# Editing an antibody Fv against XisI

The target is the XisI protein from Gammaproteobacteria: MQHIEQYLMSCRELTAFCSQNGWIDKDTLCYEILEENDHHVIAFVQFDEIIMEGSGRIAGRIPCQGRLCLTLDRFGQVSRAELL

The starting Fv, with heavy (HC) and light (LC) chains each numbered sequentially: VH: EVQLLESGGGLVQPGGSLRLSCAASGFTFSSHAMSWVRQAPGKGLEWVSSISKSGSSTYYADSVKGRFTISRDNSKNTLYLQMNSLRAEDTAVYYCARRPLSSIGSNRGRPVWGQGTTVTVSS VL: QAVLTQPASLSASPGASASLTCTLRSGISVGDYGMYWYQQKPGSPPQYLLRYYSDSMKQQGSGVPSRFSGSKDASANAGILLISGLQSEDEADYYCMIHHSSVLVFGGGTKLTVL

The predicted pose of the binder on its target:
Amino acid sequence: MQHIEQYLMSCRELTAFCSQNGWIDKDTLCYEILEENDHHVIAFVQFDEIIMEGSGRIAGRIPCQGRLCLTLDRFGQVSRAELL
Amino acid sequence: EVQLLESGGGLVQPGGSLRLSCAASGFTFSSHAMSWVRQAPGKGLEWVSSISKSGSSTYYADSVKGRFTISRDNSKNTLYLQMNSLRAEDTAVYYCARRPLSSIGSNRGRPVWGQGTTVTVSS
Amino acid sequence: QAVLTQPASLSASPGASASLTCTLRSGISVGDYGMYWYQQKPGSPPQYLLRYYSDSMKQQGSGVPSRFSGSKDASANAGILLISGLQSEDEADYYCMIHHSSVLVFGGGTKLTVL
Repeated sequence: MQHIEQYLMSCRELTAFCSQNGWIDKDTLCYEILEENDHHVIAFVQFDEIIMEGSGRIAGRIPCQGRLCLTLDRFGQVSRAELL
Repeated sequence: EVQLLESGGGLVQPGGSLRLSCAASGFTFSSHAMSWVRQAPGKGLEWVSSISKSGSSTYYADSVKGRFTISRDNSKNTLYLQMNSLRAEDTAVYYCARRPLSSIGSNRGRPVWGQGTTVTVSS
Repeated sequence: QAVLTQPASLSASPGASASLTCTLRSGISVGDYGMYWYQQKPGSPPQYLLRYYSDSMKQQGSGVPSRFSGSKDASANAGILLISGLQSEDEADYYCMIHHSSVLVFGGGTKLTVL
């Protein structure tokens, strides 16, 4: 599932699971595939949100999680993502 | 074959230091977050520390914060735990653990643990 | 307040079934997590048994007999490890675990005795 992982690593929709500034630590991103067929993938994602100070120093981290539906086109590529 | 092998345990006096290593083989080490888990004699499993895939994010249990430092060298496929200011309650078997990358329906979706290395802190 | 709660001990007869529970504290839902189960025999490291998210999304550990299975009881906010057809070698400590972000959260463990 490398194309799903690649999509999730650049996916802006993950910011909707954030509770503050939406700075996502992609290095902490993990996911579970809940459903998969030729038309969609449902993924449960977990990651940390980074809280930045004005100095650029990391002030804290907030655990975030949620589910996404990734719609596949006829070539098997992700064409859109929707929050569930 | 996916393997994790811990080393560097031993007997040390309170206030002393040890550095644990975990050598990884059989998988793409840089693709997985890693953790240290310990078990004191006769006790349960206790999470100690975690590190993100690149090493940019580190996490510690309150009981070790400020004394232990987790690190990794992805070019050497090795995870480390620097343990300073050791106390008797740090006596345990220390396990290296790989977080699954994709937990369902994939070969990379399985947790992997080492066999552990023993740290004894005693006068 | 413990995040995962397991009973300290459980006894069952050979050939019977044992149902080991792992209850999440209020404020987090078992439905959101894959529940990992580990077996540990004296003097040995923990061995991965299985992970259960749902009946369609579960994984058996390598070489783990099918008499070990996972489920969830949503009304009790708990994961369940079922061991059917108990054998003497099933006597061990059993731990549940979830990934909460970058933290591995363990239950306190259940000692299963096969009488």

All structures and binding effects here are computed, and it would take experiments to confirm them.

## CDR-L3, CDR-H2 and CDR-L1

What does LC S101K do in CDR-L3? The starting design, our first template, has no reliable placement on the target, so the partners of Ser101 are unknown.

Prediction: Computed affinity is about the same, and the template stays. Lys101 rests against target Pro63 and its backbone hydrogen-bonds to target Gln65, with no evident benefit.

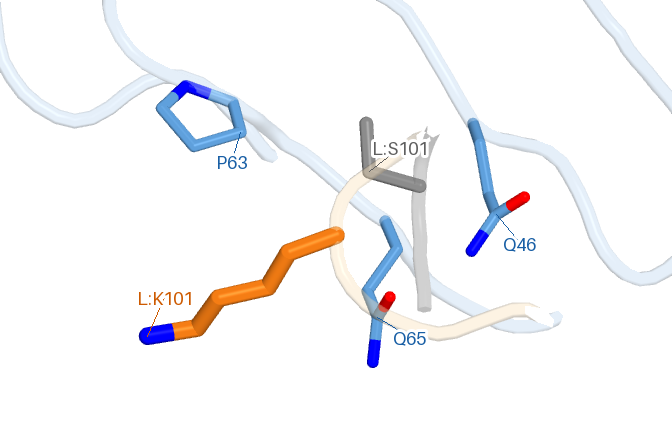
LC S101K near target Gln46, Pro63 and Gln65, with the old binder laid onto the new pose, the old side chain gray, the new one orange and target residues blue. Each close-up shows one of several predicted models, with close polar atoms joined by dashes; some don't hold up in repeat predictions, and the text doesn't count them.

How does a lysine fare in CDR-H2, as HC S56K? Ser56 likewise has no contacts that can be assigned.

Prediction: The calculation shows no real preference, so serine stays. Lys56 only grazes target Asp27 and forms no salt bridge despite the opposite charges.

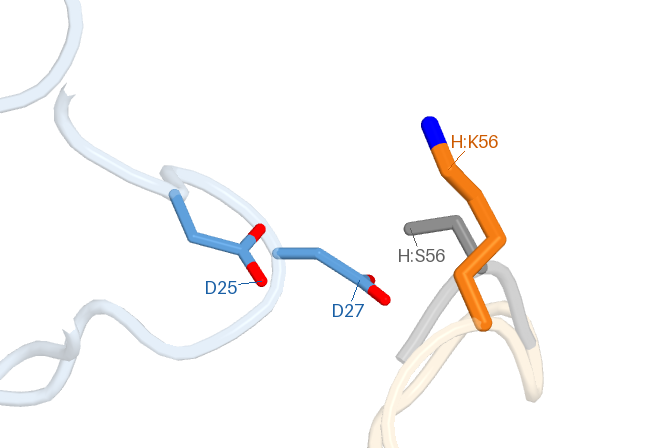
HC S56K beside target Asp25 and Asp27.

What if LC D32Y trades an acid for an aromatic ring in CDR-L1? What Asp32 touches is also uncertain.

Prediction: The edit is computed to be roughly neutral and is set aside. This candidate has no dependable pose to interpret either.

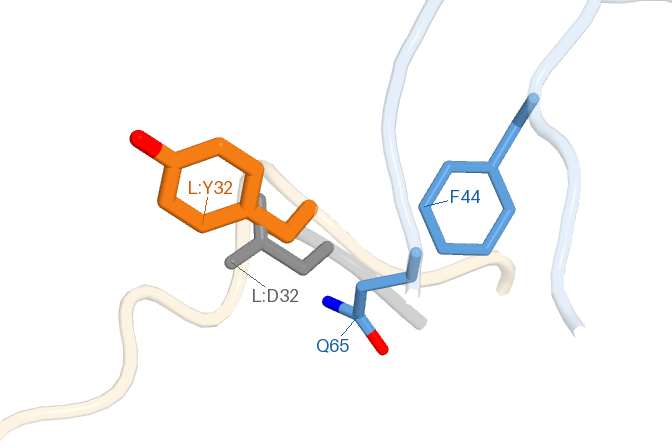
LC D32Y with target Phe44 and Gln65.

And what of removing a ring from CDR-H2, with HC Y59T? Tyr59 has no established partners in this template.

Prediction: Modelled affinity is essentially unchanged, and tyrosine is kept. With both poses uncertain, this says little about its role in a settled interface.

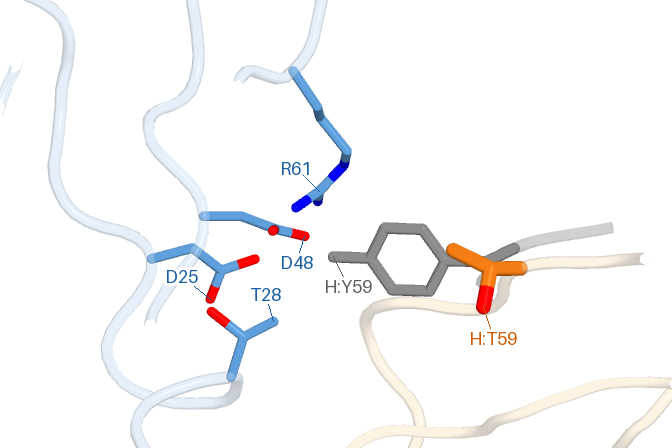
HC Y59T with target Asp25, Thr28, Asp48 and Arg61.

## Along the target strand from Tyr31 to Leu34

What happens when HC L101N puts a polar amide into CDR-H3? The contacts of Leu101 are unresolved.

Prediction: Predicted affinity is higher, and this candidate becomes the template. Asn101 lies against target Tyr31 and hydrogen-bonds to its backbone. Leucine's side chain cannot make that bond, which probably helps locate the loop on the strand.

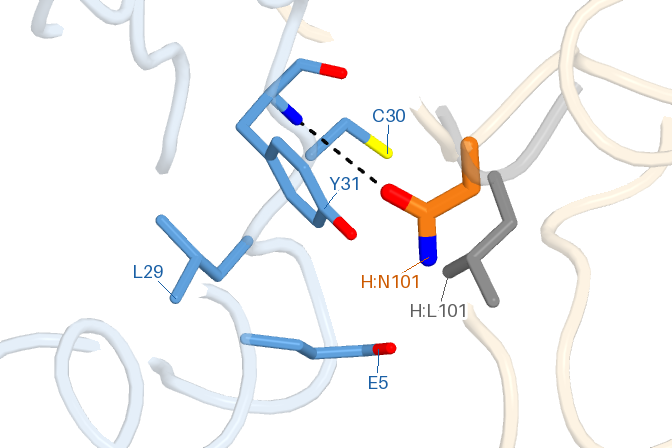
HC L101N among target Glu5, Leu29, Cys30 and Tyr31.

How does the new template respond to LC G34I in CDR-L1? Gly34 makes no consistent contact with the target.

Prediction: There is a large predicted gain, and the edit is carried forward. Ile34 presses against target Glu32 and Phe44, likely filling space that glycine leaves empty.

CDR-H3 shifts too: HC Pro100 meets target Glu32, HC Ser102 pairs backbones with target Tyr31, and HC Ile104 replaces HC Ser103 against target Ile33. LC Tyr33 gives up a hydrogen bond to target Gln65.

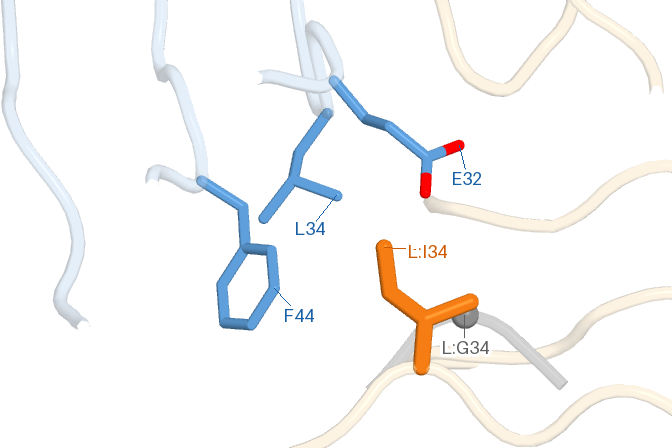
LC G34I facing target Glu32, Leu34 and Phe44.

What follows from HC N101G? Asn101 contacts target Tyr31 through packing and a hydrogen bond to its backbone.

Prediction: The edit is disfavored by the calculation, so asparagine stays. Gly101 merely brushes target Tyr31 and Glu32. Asparagine's advantage over both leucine and glycine suggests that its amide matters.

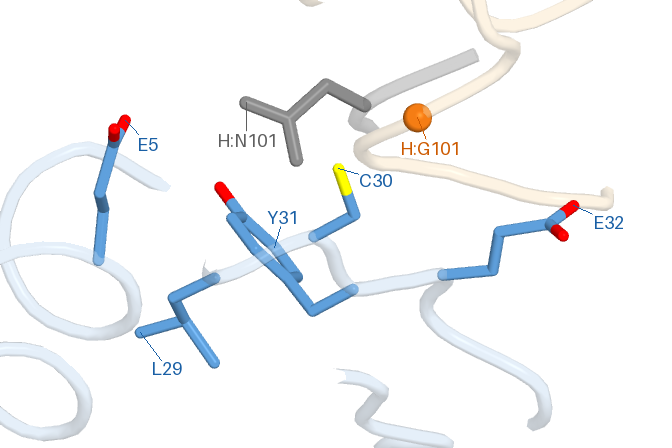
HC N101G near target Glu5, Tyr31 and Glu32.

What about glycine one position earlier, as HC P100G? Pro100 sits against target Glu32.

Prediction: Predicted affinity is lower, and the template keeps proline. Gly100 only skims target Tyr31 and Glu32. HC Ser102 loses its backbone pairing with Tyr31, and HC Asn101 now bonds to that residue through its backbone instead of its side chain. HC Tyr59 leaves target Arg61, while LC Met57 reaches target Ile42. Proline's rigidity may keep the loop aligned with the strand.

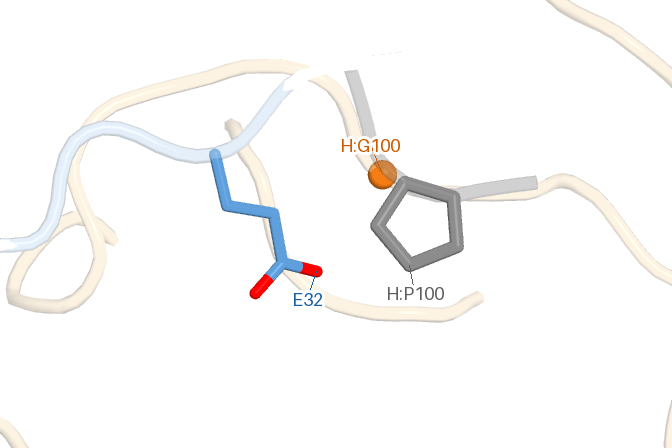
HC P100G beside target Glu32.

What is the effect of trimming one carbon with HC I104V? Ile104, in CDR-H3, pairs backbones with target Ile33 and nestles against target Ile33 and Leu34.

Prediction: The candidate is less likely to bind, by the model, and is dropped. Val104 keeps the backbone bond but loses the packing, presumably for lack of reach.

HC Ser103 returns to target Ile33, and LC Tyr33 replaces LC Asp32 in bonding to target Gln65. HC Tyr59 and Pro100 lose target Arg61 and Glu32, respectively.

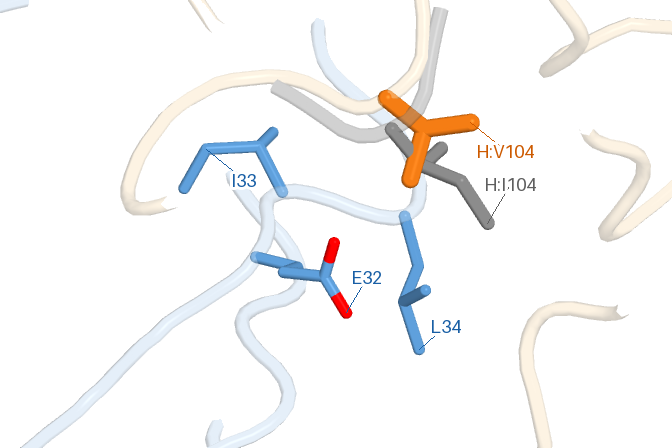
HC I104V alongside target Glu32, Ile33 and Leu34.

## CDR-L3 and CDR-L2

What does a positive charge do in CDR-L3, through LC S102R? Ser102 makes only glancing contact with target Thr28.

Prediction: The edit is computed to be unfavorable, and serine remains. Arg102 forms a salt bridge with target Asp48, but LC Ser101 loses its hydrogen bond to that acid. LC His100 also parts from target Pro63, and HC Tyr59 from target Arg61. The new charge pair seems to be worth less than the contacts it displaces.

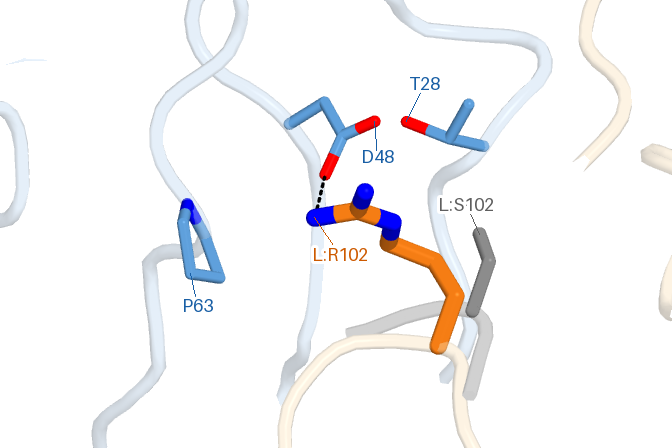
LC S102R with target Thr28, Asp48 and Pro63.

How does LC H99A fare in the same loop? His99 hydrogen-bonds to target Gln46 through its own backbone.

Prediction: The result is a predicted loss, leaving the template unchanged. Ala99 keeps that bond, and HC Lys53 even gains a backbone pairing with target Asp27, so the contacts do not explain the outcome.

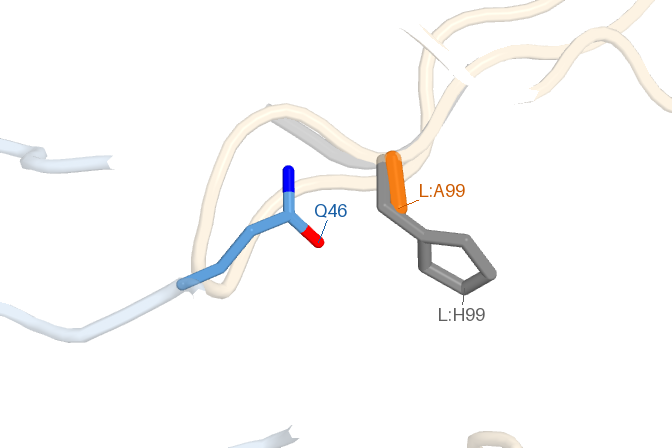
LC H99A next to target Gln46.

What comes of a smaller ring in CDR-L2, with LC Y53H? Tyr53 leans on target Leu34 and Arg67 and hydrogen-bonds to the arginine.

Prediction: Predicted affinity is much lower, and tyrosine stays. His53 holds no lasting contact, probably because it cannot match tyrosine's reach and nonpolar surface. Packing also disappears between HC Ser52, Pro100 and Ile104 and target Thr28, Glu32 and Ile33, respectively.

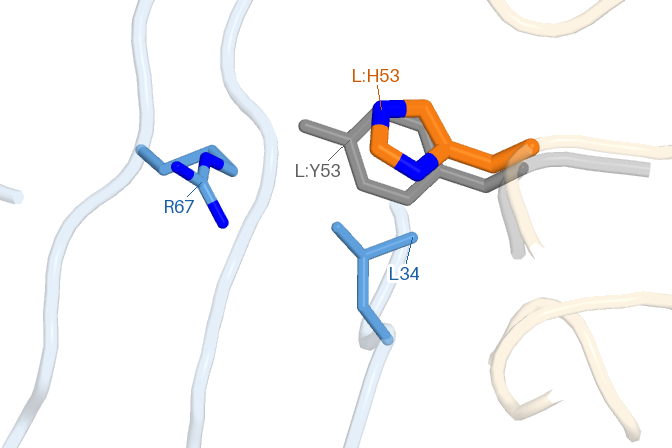
LC Y53H with target Leu34 and Arg67.

Back in CDR-L3, what does LC H99R do? His99 still has its backbone hydrogen bond to target Gln46.

Prediction: This candidate is strongly disfavored by the calculation and is not kept. It has no trustworthy pose to inspect. Since both alanine and arginine fall short, histidine's size and shape may support the loop.

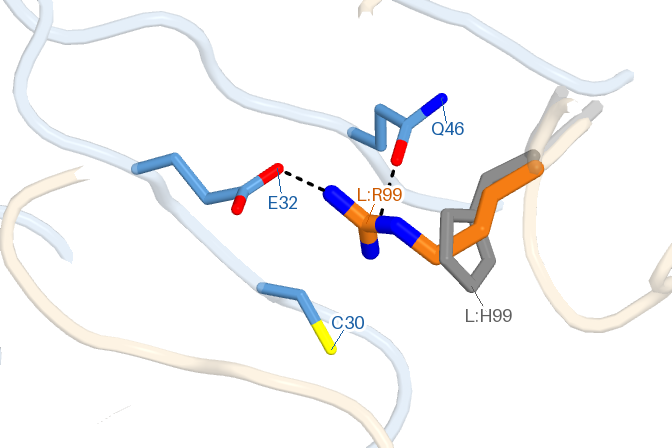
LC H99R with target Cys30, Glu32 and Gln46.

What if LC M57N makes CDR-L2 more polar? Met57 lies across target Leu34 and Glu35.

Prediction: Computed affinity is about level, so the template keeps methionine. Asn57 still touches target Leu34 and hydrogen-bonds to the backbone of target Ile33. HC Ser103 also meets Ile33, and HC Arg108 forms a salt bridge with target Glu5, while HC Pro100 loses target Glu32. These changes may roughly cancel.

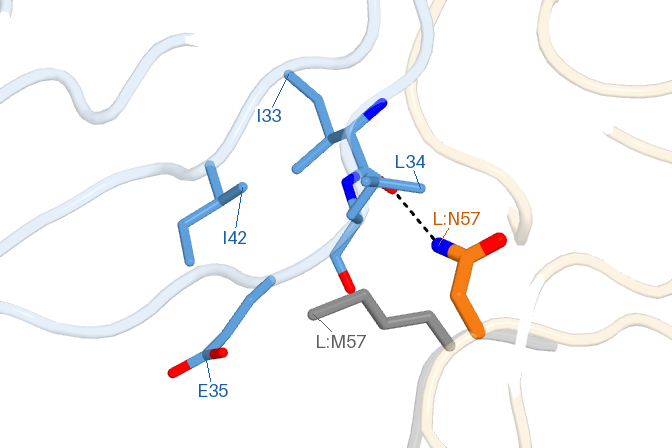
LC M57N near target Ile33, Leu34, Glu35 and Ile42.

## CDR-L1 beside target Phe44

What happens when LC I34L moves a side-chain branch? Ile34 is in contact with target Glu32 and Phe44.

Prediction: The edit is strongly favored by the calculation and joins the template. LC Leu34 keeps both contacts and adds the target's own Leu34. HC Asn101 gains a hydrogen bond from its backbone to target Tyr31, and LC Met57 reaches target Ile42. The two side chains are the same size, so branching farther from the backbone probably fits this patch better.

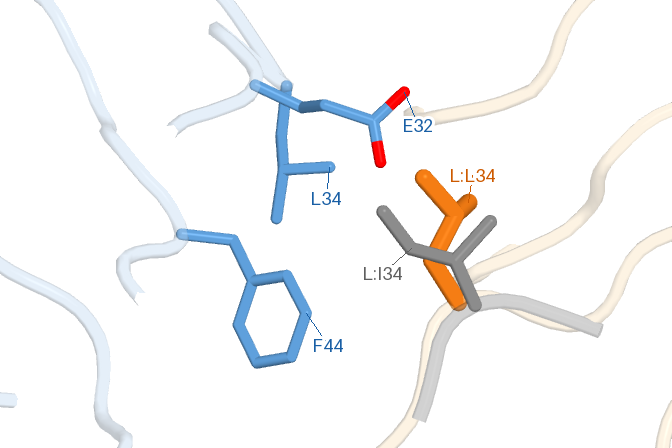
LC I34L facing target Glu32, Leu34 and Phe44.

## The whole interface

The best design overall carries HC L101N and LC G34L, and its predicted affinity is far higher than at the start: VH: EVQLLESGGGLVQPGGSLRLSCAASGFTFSSHAMSWVRQAPGKGLEWVSSISKSGSSTYYADSVKGRFTISRDNSKNTLYLQMNSLRAEDTAVYYCARRPNSSIGSNRGRPVWGQGTTVTVSS VL: QAVLTQPASLSASPGASASLTCTLRSGISVGDYLMYWYQQKPGSPPQYLLRYYSDSMKQQGSGVPSRFSGSKDASANAGILLISGLQSEDEADYYCMIHHSSVLVFGGGTKLTVL

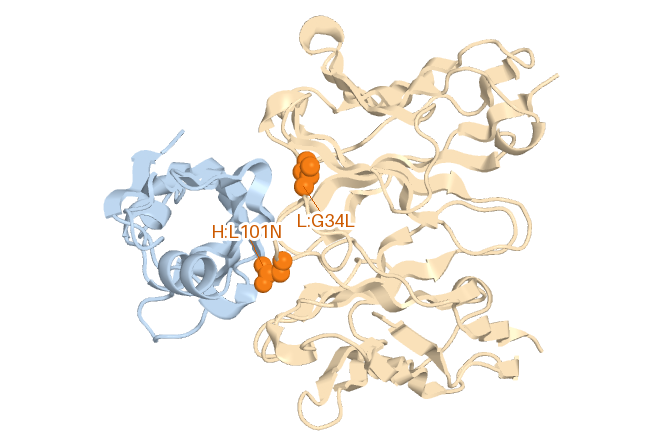
The final complex, with the target pale blue, the binder pale orange and the side chains that differ from the start as orange spheres.

The predictions favor a binder that grips the target strand from Tyr31 to Leu34 with both chains. In CDR-H3, they prefer rigid proline at HC 100, a hydrogen-bonding asparagine at HC 101 and isoleucine's reach at HC 104. On the light chain, they favor a nonpolar side chain at LC 34, with leucine the best tried, and tyrosine at LC 53 spanning target Leu34 and Arg67. Histidine is preferred at LC 99, while LC 57 accepts methionine or asparagine.

Polar contacts complete the modelled interface: HC Ser52, Ser54 and Ser56 bond to target Asp27, and LC Tyr36 and Arg51 engage target Glu32. No edit tests these in the settled pose.

The predictions argue against glycine at HC 100, HC 101 or LC 34, against shortening HC Ile104 or LC Tyr53, and against alanine or arginine at LC 99. They also favor keeping the small serine at LC 102, where arginine gains a salt bridge but displaces neighboring contacts.